Client: The target is an archaeal thioesterase domain protein: MAVSVLDSYVESTERIQPDQANNDGNIHGGETVRLMDELAAIAAMTIAGTTCVTAHIGSVDFQHPIPVGDVAKLSAYVYETGNRSLGVRVTVESRNPRDTEAMPATSACFTMVAVNENEDDNDSVALPSIVPQTDRGEHLVETVPC

The starting minibinder is: RPVEISPRVLDDKPDAAEDYFRAQLPPAATLDRDGNRFTLTIPADEFHDALKDARFGEVQGAGGSSLASR

Modelled complex:
Amino acid sequence: MAVSVLDSYVESTERIQPDQANNDGNIHGGETVRLMDELAAIAAMTIAGTTCVTAHIGSVDFQHPIPVGDVAKLSAYVYETGNRSLGVRVTVESRNPRDTEAMPATSACFTMVAVNENEDDNDSVALPSIVPQTDRGEHLVETVPC
Amino acid sequence: RPVEISPRVLDDKPDAAEDYFRAQLPPAATLDRDGNRFTLTIPADEFHDALKDARFGEVQGAGGSSLASR
Repeated sequence: MAVSVLDSYVESTERIQPDQANNDGNIHGGETVRLMDELAAIAAMTIAGTTCVTAHIGSVDFQHPIPVGDVAKLSAYVYETGNRSLGVRVTVESRNPRDTEAMPATSACFTMVAVNENEDDNDSVALPSIVPQTDRGEHLVETVPC
Repeated sequence: RPVEISPRVLDDKPDAAEDYFRAQLPPAATLDRDGNRFTLTIPADEFHDALKDARFGEVQGAGGSSLASR
């Protein structure tokens, strides 16, 4: 069974608050990763149809700080699946809400694992494979740096 | 089971990166270093609480490292 990479695509938008920041007035790195983890789980569960837990967060790249008051736009998509694992690319951009230009801020590659919490379900249900299907889907799959 | 986190670190300051991580290491986490590569391992049941205290670093400007903001 196969699903489009775009079926997994999710976005979230947050305006960064002072209680999320370090003394420099920027979101601290652990909070950024927490937001990314929440979105990665949503993307993974959308494909898996069951609870997914985080196993690995790789290539975490903090390229640009995200100041308090900026809009953080997070995006996530599933770029591959294994037997019970899902690879999720998560990116974060920041933008002063008064500006039109966004800056790439943080990115990572999440490994999520689908777990079976319902004992009445078939334990051996395979995860669907990920296919591009569209030009946008092909772009996401071809450019994923995971 | 544990969660592993592999931050990206700029090659020219791996010793400073190690000092930074060890100063900010959550109590339940362990740090392994292999050259310029670091892996933080956190038990799954402490993962989200550990993230509240984890300072992986924020970078200033384009092309900075995850540790430059400290």

Consultant: Every structure and binding outcome here is computed, not measured.

Client: In the binder, V3 touches target T54, E4 pairs with the backbone of target A55 and I57, and R55 touches target H28. Would V3Y+E4M+R55H bind weaker or stronger?

Consultant: Weaker, by prediction. No reliable pose emerges, so the cause is unclear.

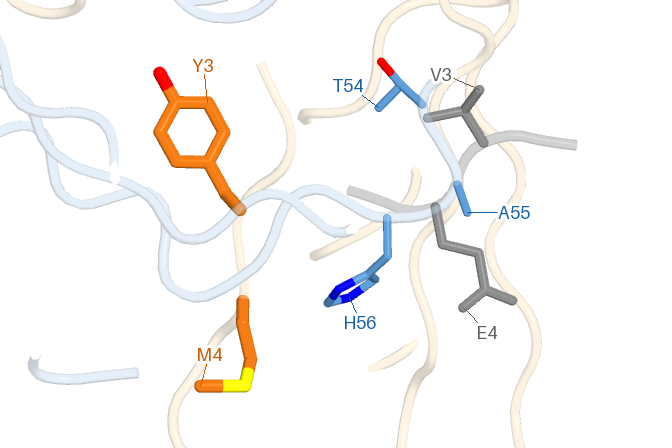
V3Y+E4M on the parent pose near target T54, A55 and H56, with old side chains gray, new ones orange and target residues blue. Here and below, any dashes link polar atoms that lie close in one sampled model; a bond that most other predictions lack is treated as absent in the text.

Client: L51 contacts target G30, V33 and R34; F56 contacts target G30, V33 and F62. Is E4M+L51S+F56Q better, worse or tied?

Consultant: Predicted worse, without a dependable pose. Making two hydrophobic contacts polar may be responsible.

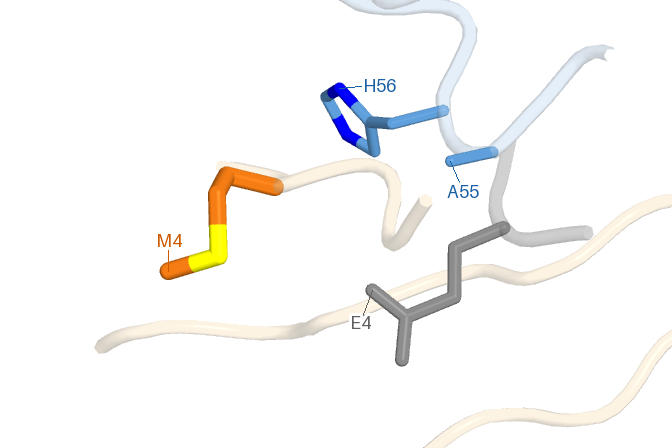
E4M on the parent pose near target A55 and H56.

Client: R8 bonds to target V60's backbone and salt-bridges target D61; A62 has no steady contact. Is R8M+F56I+A62S a better binder?

Consultant: No, it is predicted poorer. Its placement is uncertain, leaving the loss unexplained.

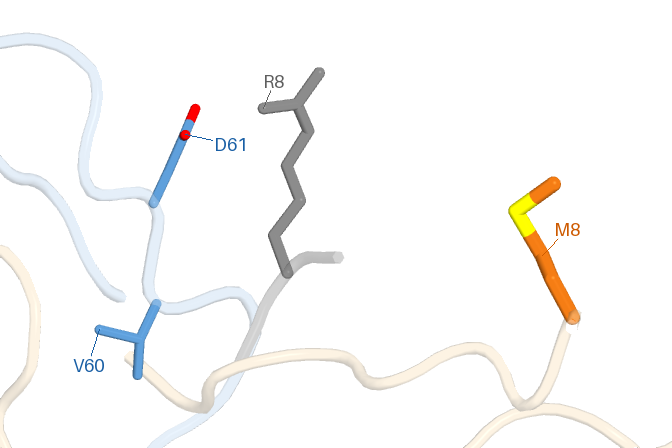
R8M on the parent pose near target V60 and D61.

Client: R1D+F56H changes a loop residue without steady contacts and the ring against target V33. Weaker or stronger?

Consultant: Weaker is expected, with no settled pose. Histidine may be too polar for that patch.

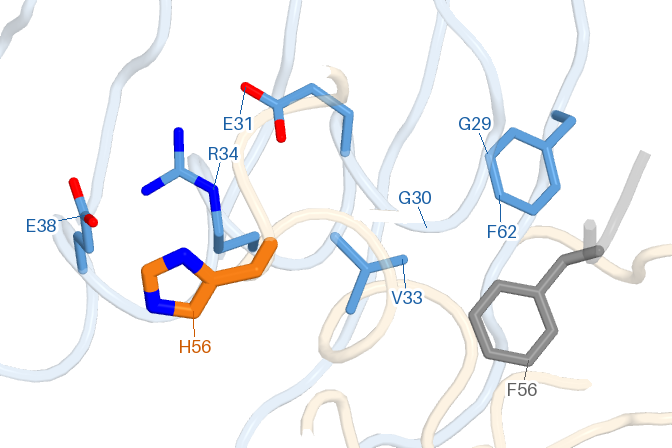
F56H on the parent pose near target G30, V33 and F62.

Client: How would you tag E4Y+F56W+V59S? Unlike E4 and F56, V59 has no consistent target partner.

Consultant: Worse, as modelled, and not reliably placed. Tryptophan might crowd the site, but its effect isn't isolated.

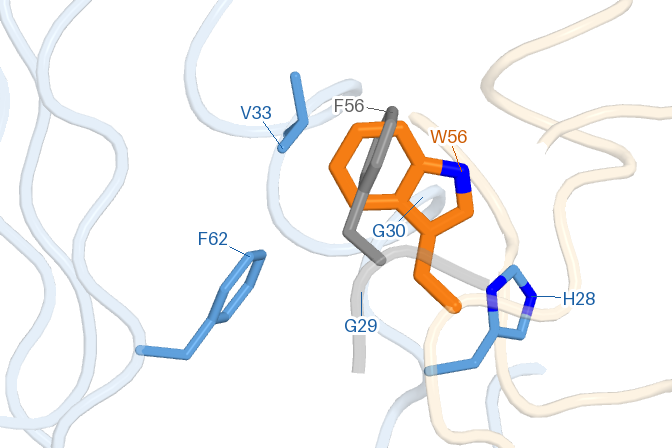
F56W on the parent pose near target G30, V33 and F62.

Client: S6 hydrogen-bonds to target H56 and the backbone of target I57, S59 and V60; A54 bonds to target G30's backbone. Is S6D+A54L better?

Consultant: No, predicted poorer, with no trustworthy pose. Aspartate generally suits strands badly and may disturb the pairing.

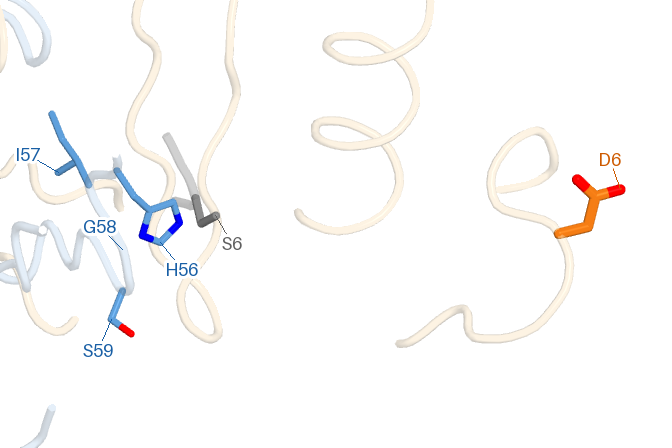
S6D on the parent pose near target H56 through S59.

Client: E4R+R55Y+F56V changes residues contacting target A55, H28 and F62, respectively. Weaker or stronger?

Consultant: Probably neither; they are predicted roughly equal, so the parent sequence stays. The binder shifts: R4 keeps the backbone pairing and touches target H56, Y55 grazes the target, and V56 has no steady contact. F56 thus appears replaceable in some combinations.

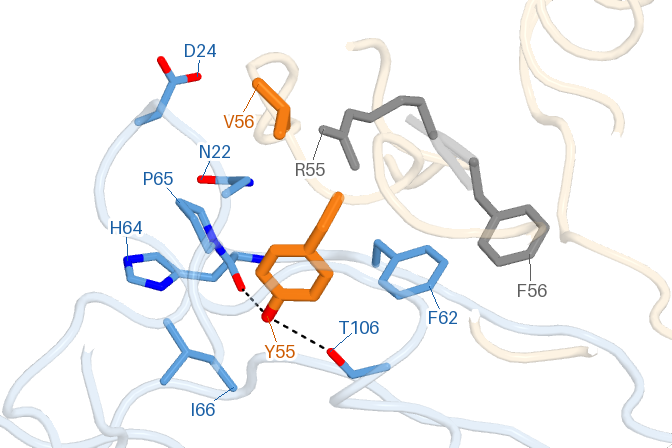
R55Y+F56V near target N22, F62 and P65, with the parent overlaid on the new pose.

Client: R8Y+F56I replaces the partners of target D61 and F62. Better, worse or tie?

Consultant: Predicted worse, with uncertain placement. Both variants containing F56I also replace R8, so the effects can't be separated.

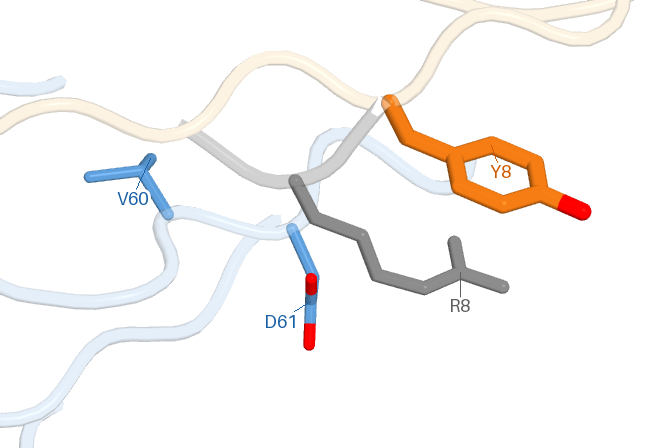
R8Y near target V60 and D61.

Client: P7 grazes target V60, while A54 and R55 meet target G30 and H28. Is P7M+A54L+R55D better?

Consultant: Yes, predicted far better, and it becomes the parent sequence. D55 hydrogen-bonds to target N22, H28 and the G29 backbone, while M7 and L54 keep the earlier contacts. R8 lets go of target V60 and D61, so its salt bridge seems dispensable. Short, hydrogen-bond-accepting aspartate plausibly fits this polar site better than arginine, though no edit is isolated.

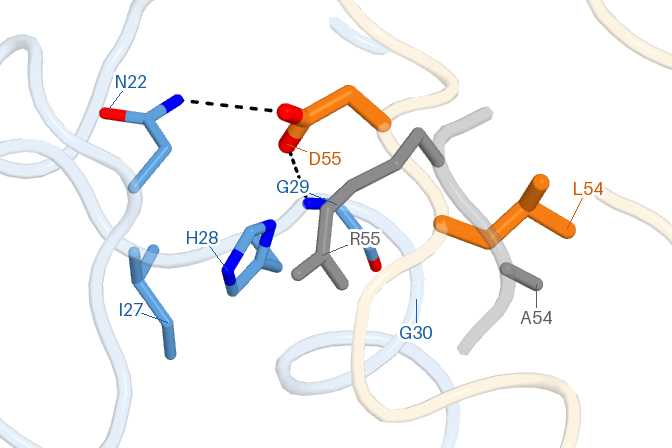
A54L+R55D near target N22, H28, G29 and G30.

Client: H48 touches target R34 and hydrogen-bonds to target D37; E4 and L54 make backbone bonds. Would E4I+H48Q+L54N be weaker or stronger?

Consultant: Much weaker, by prediction. Those hydrogen bonds survive, but Q48 lacks the packing against target R34, and V3 leaves target I57. These modest changes don't readily explain the drop.

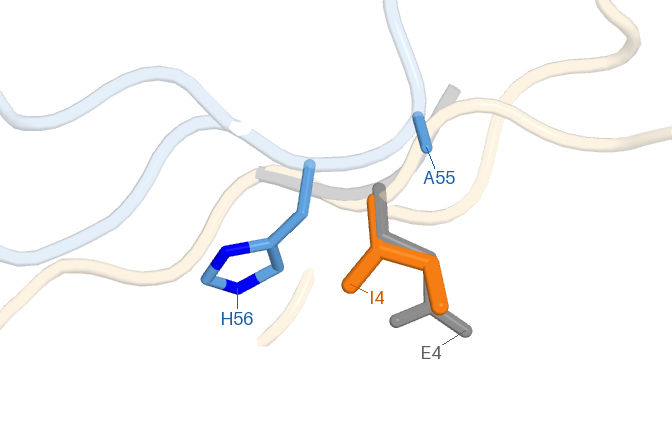
E4I near target A55 and H56.

Client: D53's backbone bonds to target H28; terminal R70 has no steady partner. How does D53K+R70T rate?

Consultant: Far better, as modelled, making it the parent sequence. K53 only brushes target H28, but M7 now rests against target V60 and A62 against target H64. The benefit may be indirect, as neither new side chain makes a firm contact.

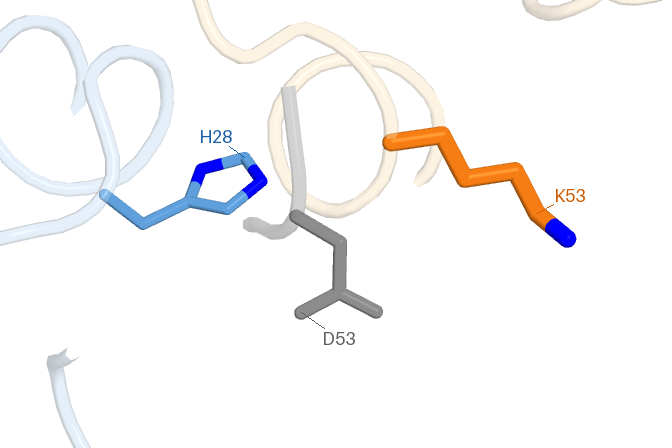
D53K near target H28.

Client: F47, on the second helix, lies against target I57; G63's backbone bonds to target N22 and N26. Is F47K+G63Y better?

Consultant: No, predicted far poorer. K47 salt-bridges target D37 and Y63 lies along target F62 through P65, but both positions lose their old partners. The new contacts apparently cannot replace the hydrophobic packing and glycine's backbone bonds.

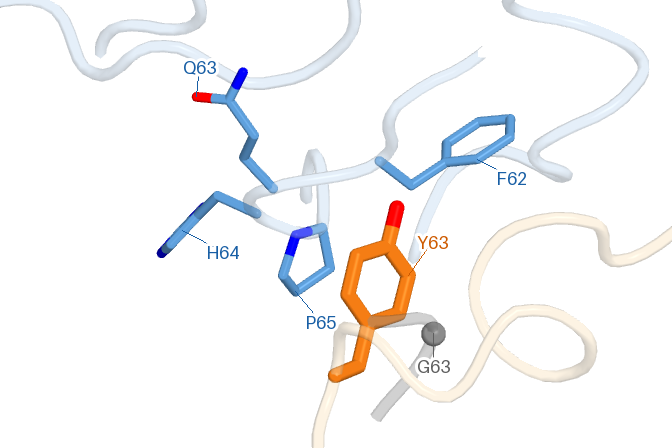
G63Y near target F62 through P65, with the parent overlaid on the new pose.

Client: Q60 touches target F62 and bonds to the backbone of target V60 and F62; D55 and G63 both bond to target N22. Is D55F+Q60D+G63S weaker or stronger?

Consultant: Much weaker is expected. The binder moves, F55 lies against target G29 and G30, and D60 and S63 have no lasting contacts. Losing hydrogen bonds at all three positions is the likely cost.

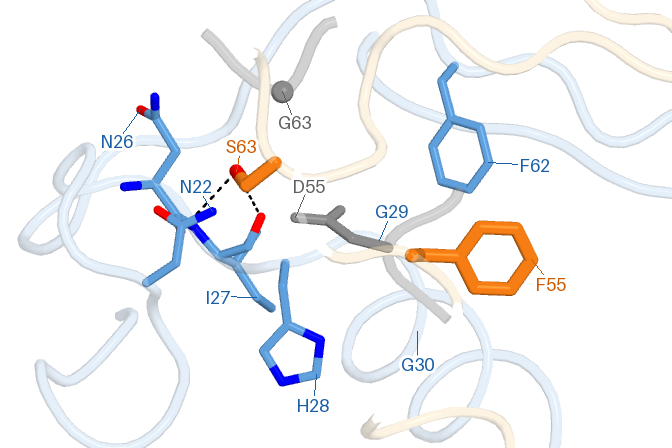
D55F+G63S near target N22, N26, G29 and G30.

Client: G57 grazes target G29 and F62, a helical turn from Q60. Is G57A+Q60A better, worse or tied?

Consultant: Predicted worse. A57 gains packing against target F62, but A60 only skims that residue. Alanine cannot make glutamine's side-chain hydrogen bonds, which may outweigh the gain.

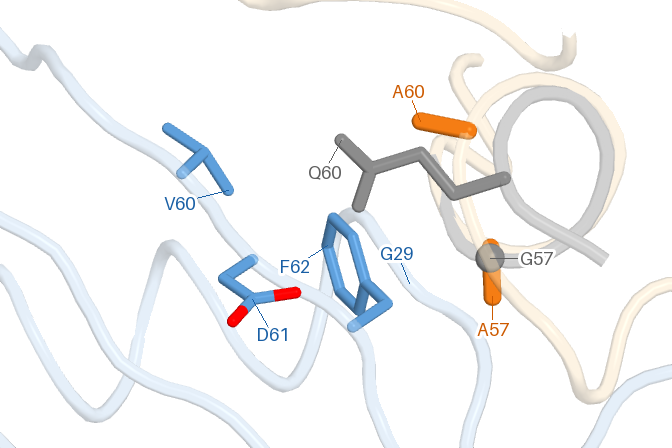
G57A+Q60A near target G29, V60 and F62.

Client: F47K+Q60W replaces partners of target I57 and the target's V60 and F62 backbone. Is it better?

Consultant: No, predicted far poorer. K47 again trades target I57 for a salt bridge to target D37, and W60 touches target F62 without the hydrogen bonds. Either loss could matter.

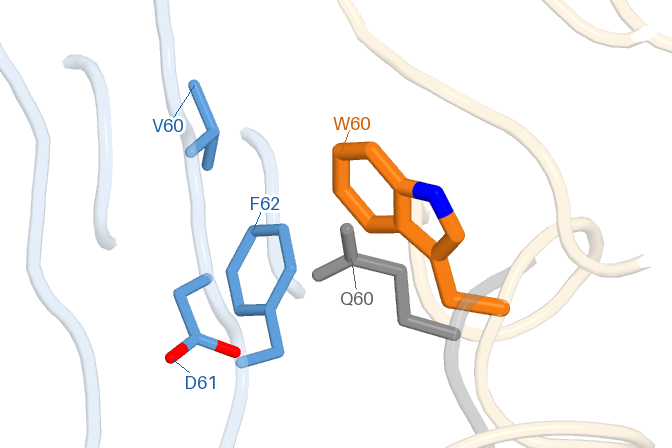
Q60W near target V60, D61 and F62.

Client: A62 now touches target F62 and H64, D55 bonds to target N22 and G29, and F56 covers target V33. Would D55P+F56Y+A62G be weaker or stronger?

Consultant: Much weaker, by prediction, with no reliable pose. Proline cannot supply aspartate's hydrogen bonds and glycine removes a packing methyl group; tyrosine's hydroxyl might also fit poorly.

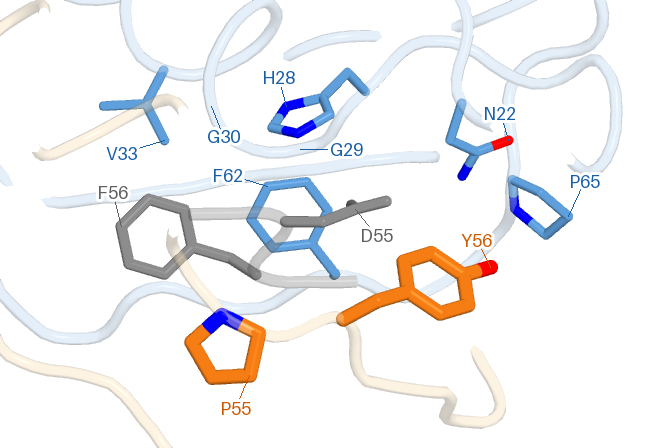
D55P+F56Y on the parent pose near target N22, H28, V33 and F62.

Client: H48 bonds to target D37, and L54 to target G30. What tag does H48D+L54Y get?

Consultant: Far worse, as modelled. Y54 keeps the backbone bond, but D48 puts a negative charge beside target D37, probably replacing a hydrogen bond with repulsion. S6 also loses its bond to target H56.

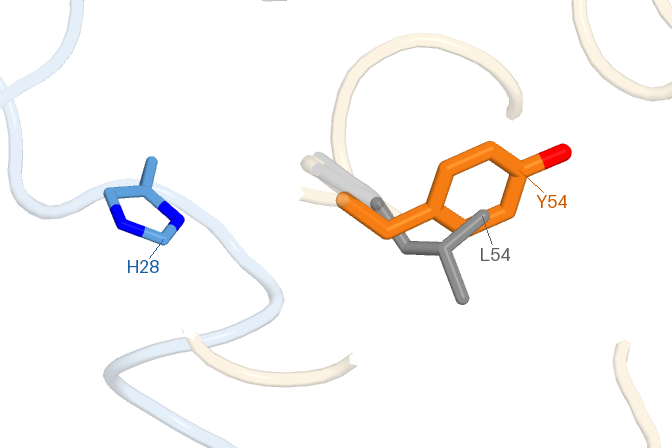
L54Y near target H28.

Client: M7 contacts target V60, while F56 and A62 both meet target F62. Is M7E+F56N+A62L better?

Consultant: No, predicted far poorer, and its placement is unresolved. Two hydrophobic side chains turn polar and a small one grows, any of which could spoil the packing.

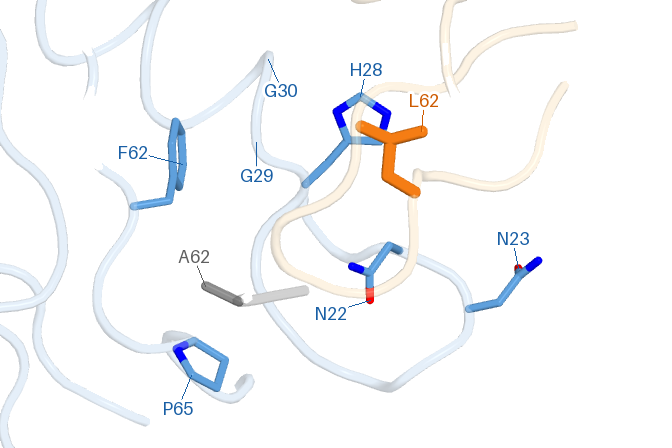
A62L on the parent pose near target N22, F62 and P65.

Client: Which design ranks highest overall?

Consultant: The one carrying P7M+D53K+A54L+R55D+R70T, with a confidently modelled interface and far better predicted binding than the start: RPVEISMRVLDDKPDAAEDYFRAQLPPAATLDRDGNRFTLTIPADEFHDALKKLDFGEVQGAGGSSLAST

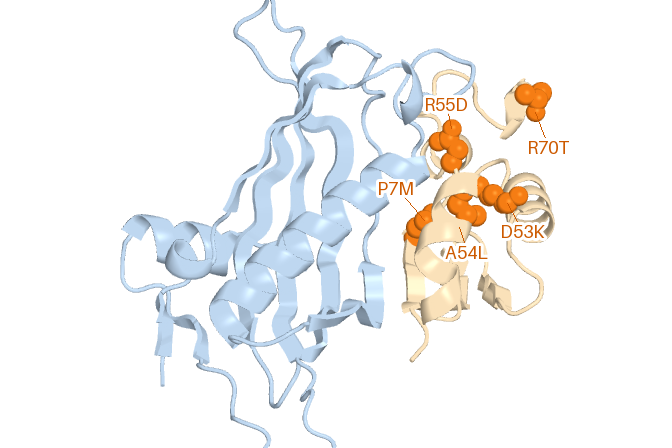
The final complex, with the target pale blue, the binder pale orange and side chains differing from the start as orange spheres.

Client: What does this target want from a binder?

Consultant: The predictions favor a binder strand that pairs, through E4 and S6, with the target backbone between A55 and V60. Hydrophobic side chains support it: V3 on target T54, I5 and F47 on target I57, and M7 on target V60. L51 and F56 cover the target helix around G30 and V33.

They also favor well-placed hydrogen bonds: histidine at binder position 48 for target D37, aspartate at 55 for target N22 and G29, glutamine at 60 for the backbone of target V60 and F62, and glycine at 63, whose backbone reaches target N22 and N26.

They argue against an acid beside target D37, lysine at binder position 47, and trading those hydrogen bonds for bulk. Replacing F56 is risky, with a tie at best. Since every variant combines edits, these preferences for individual positions remain inferences.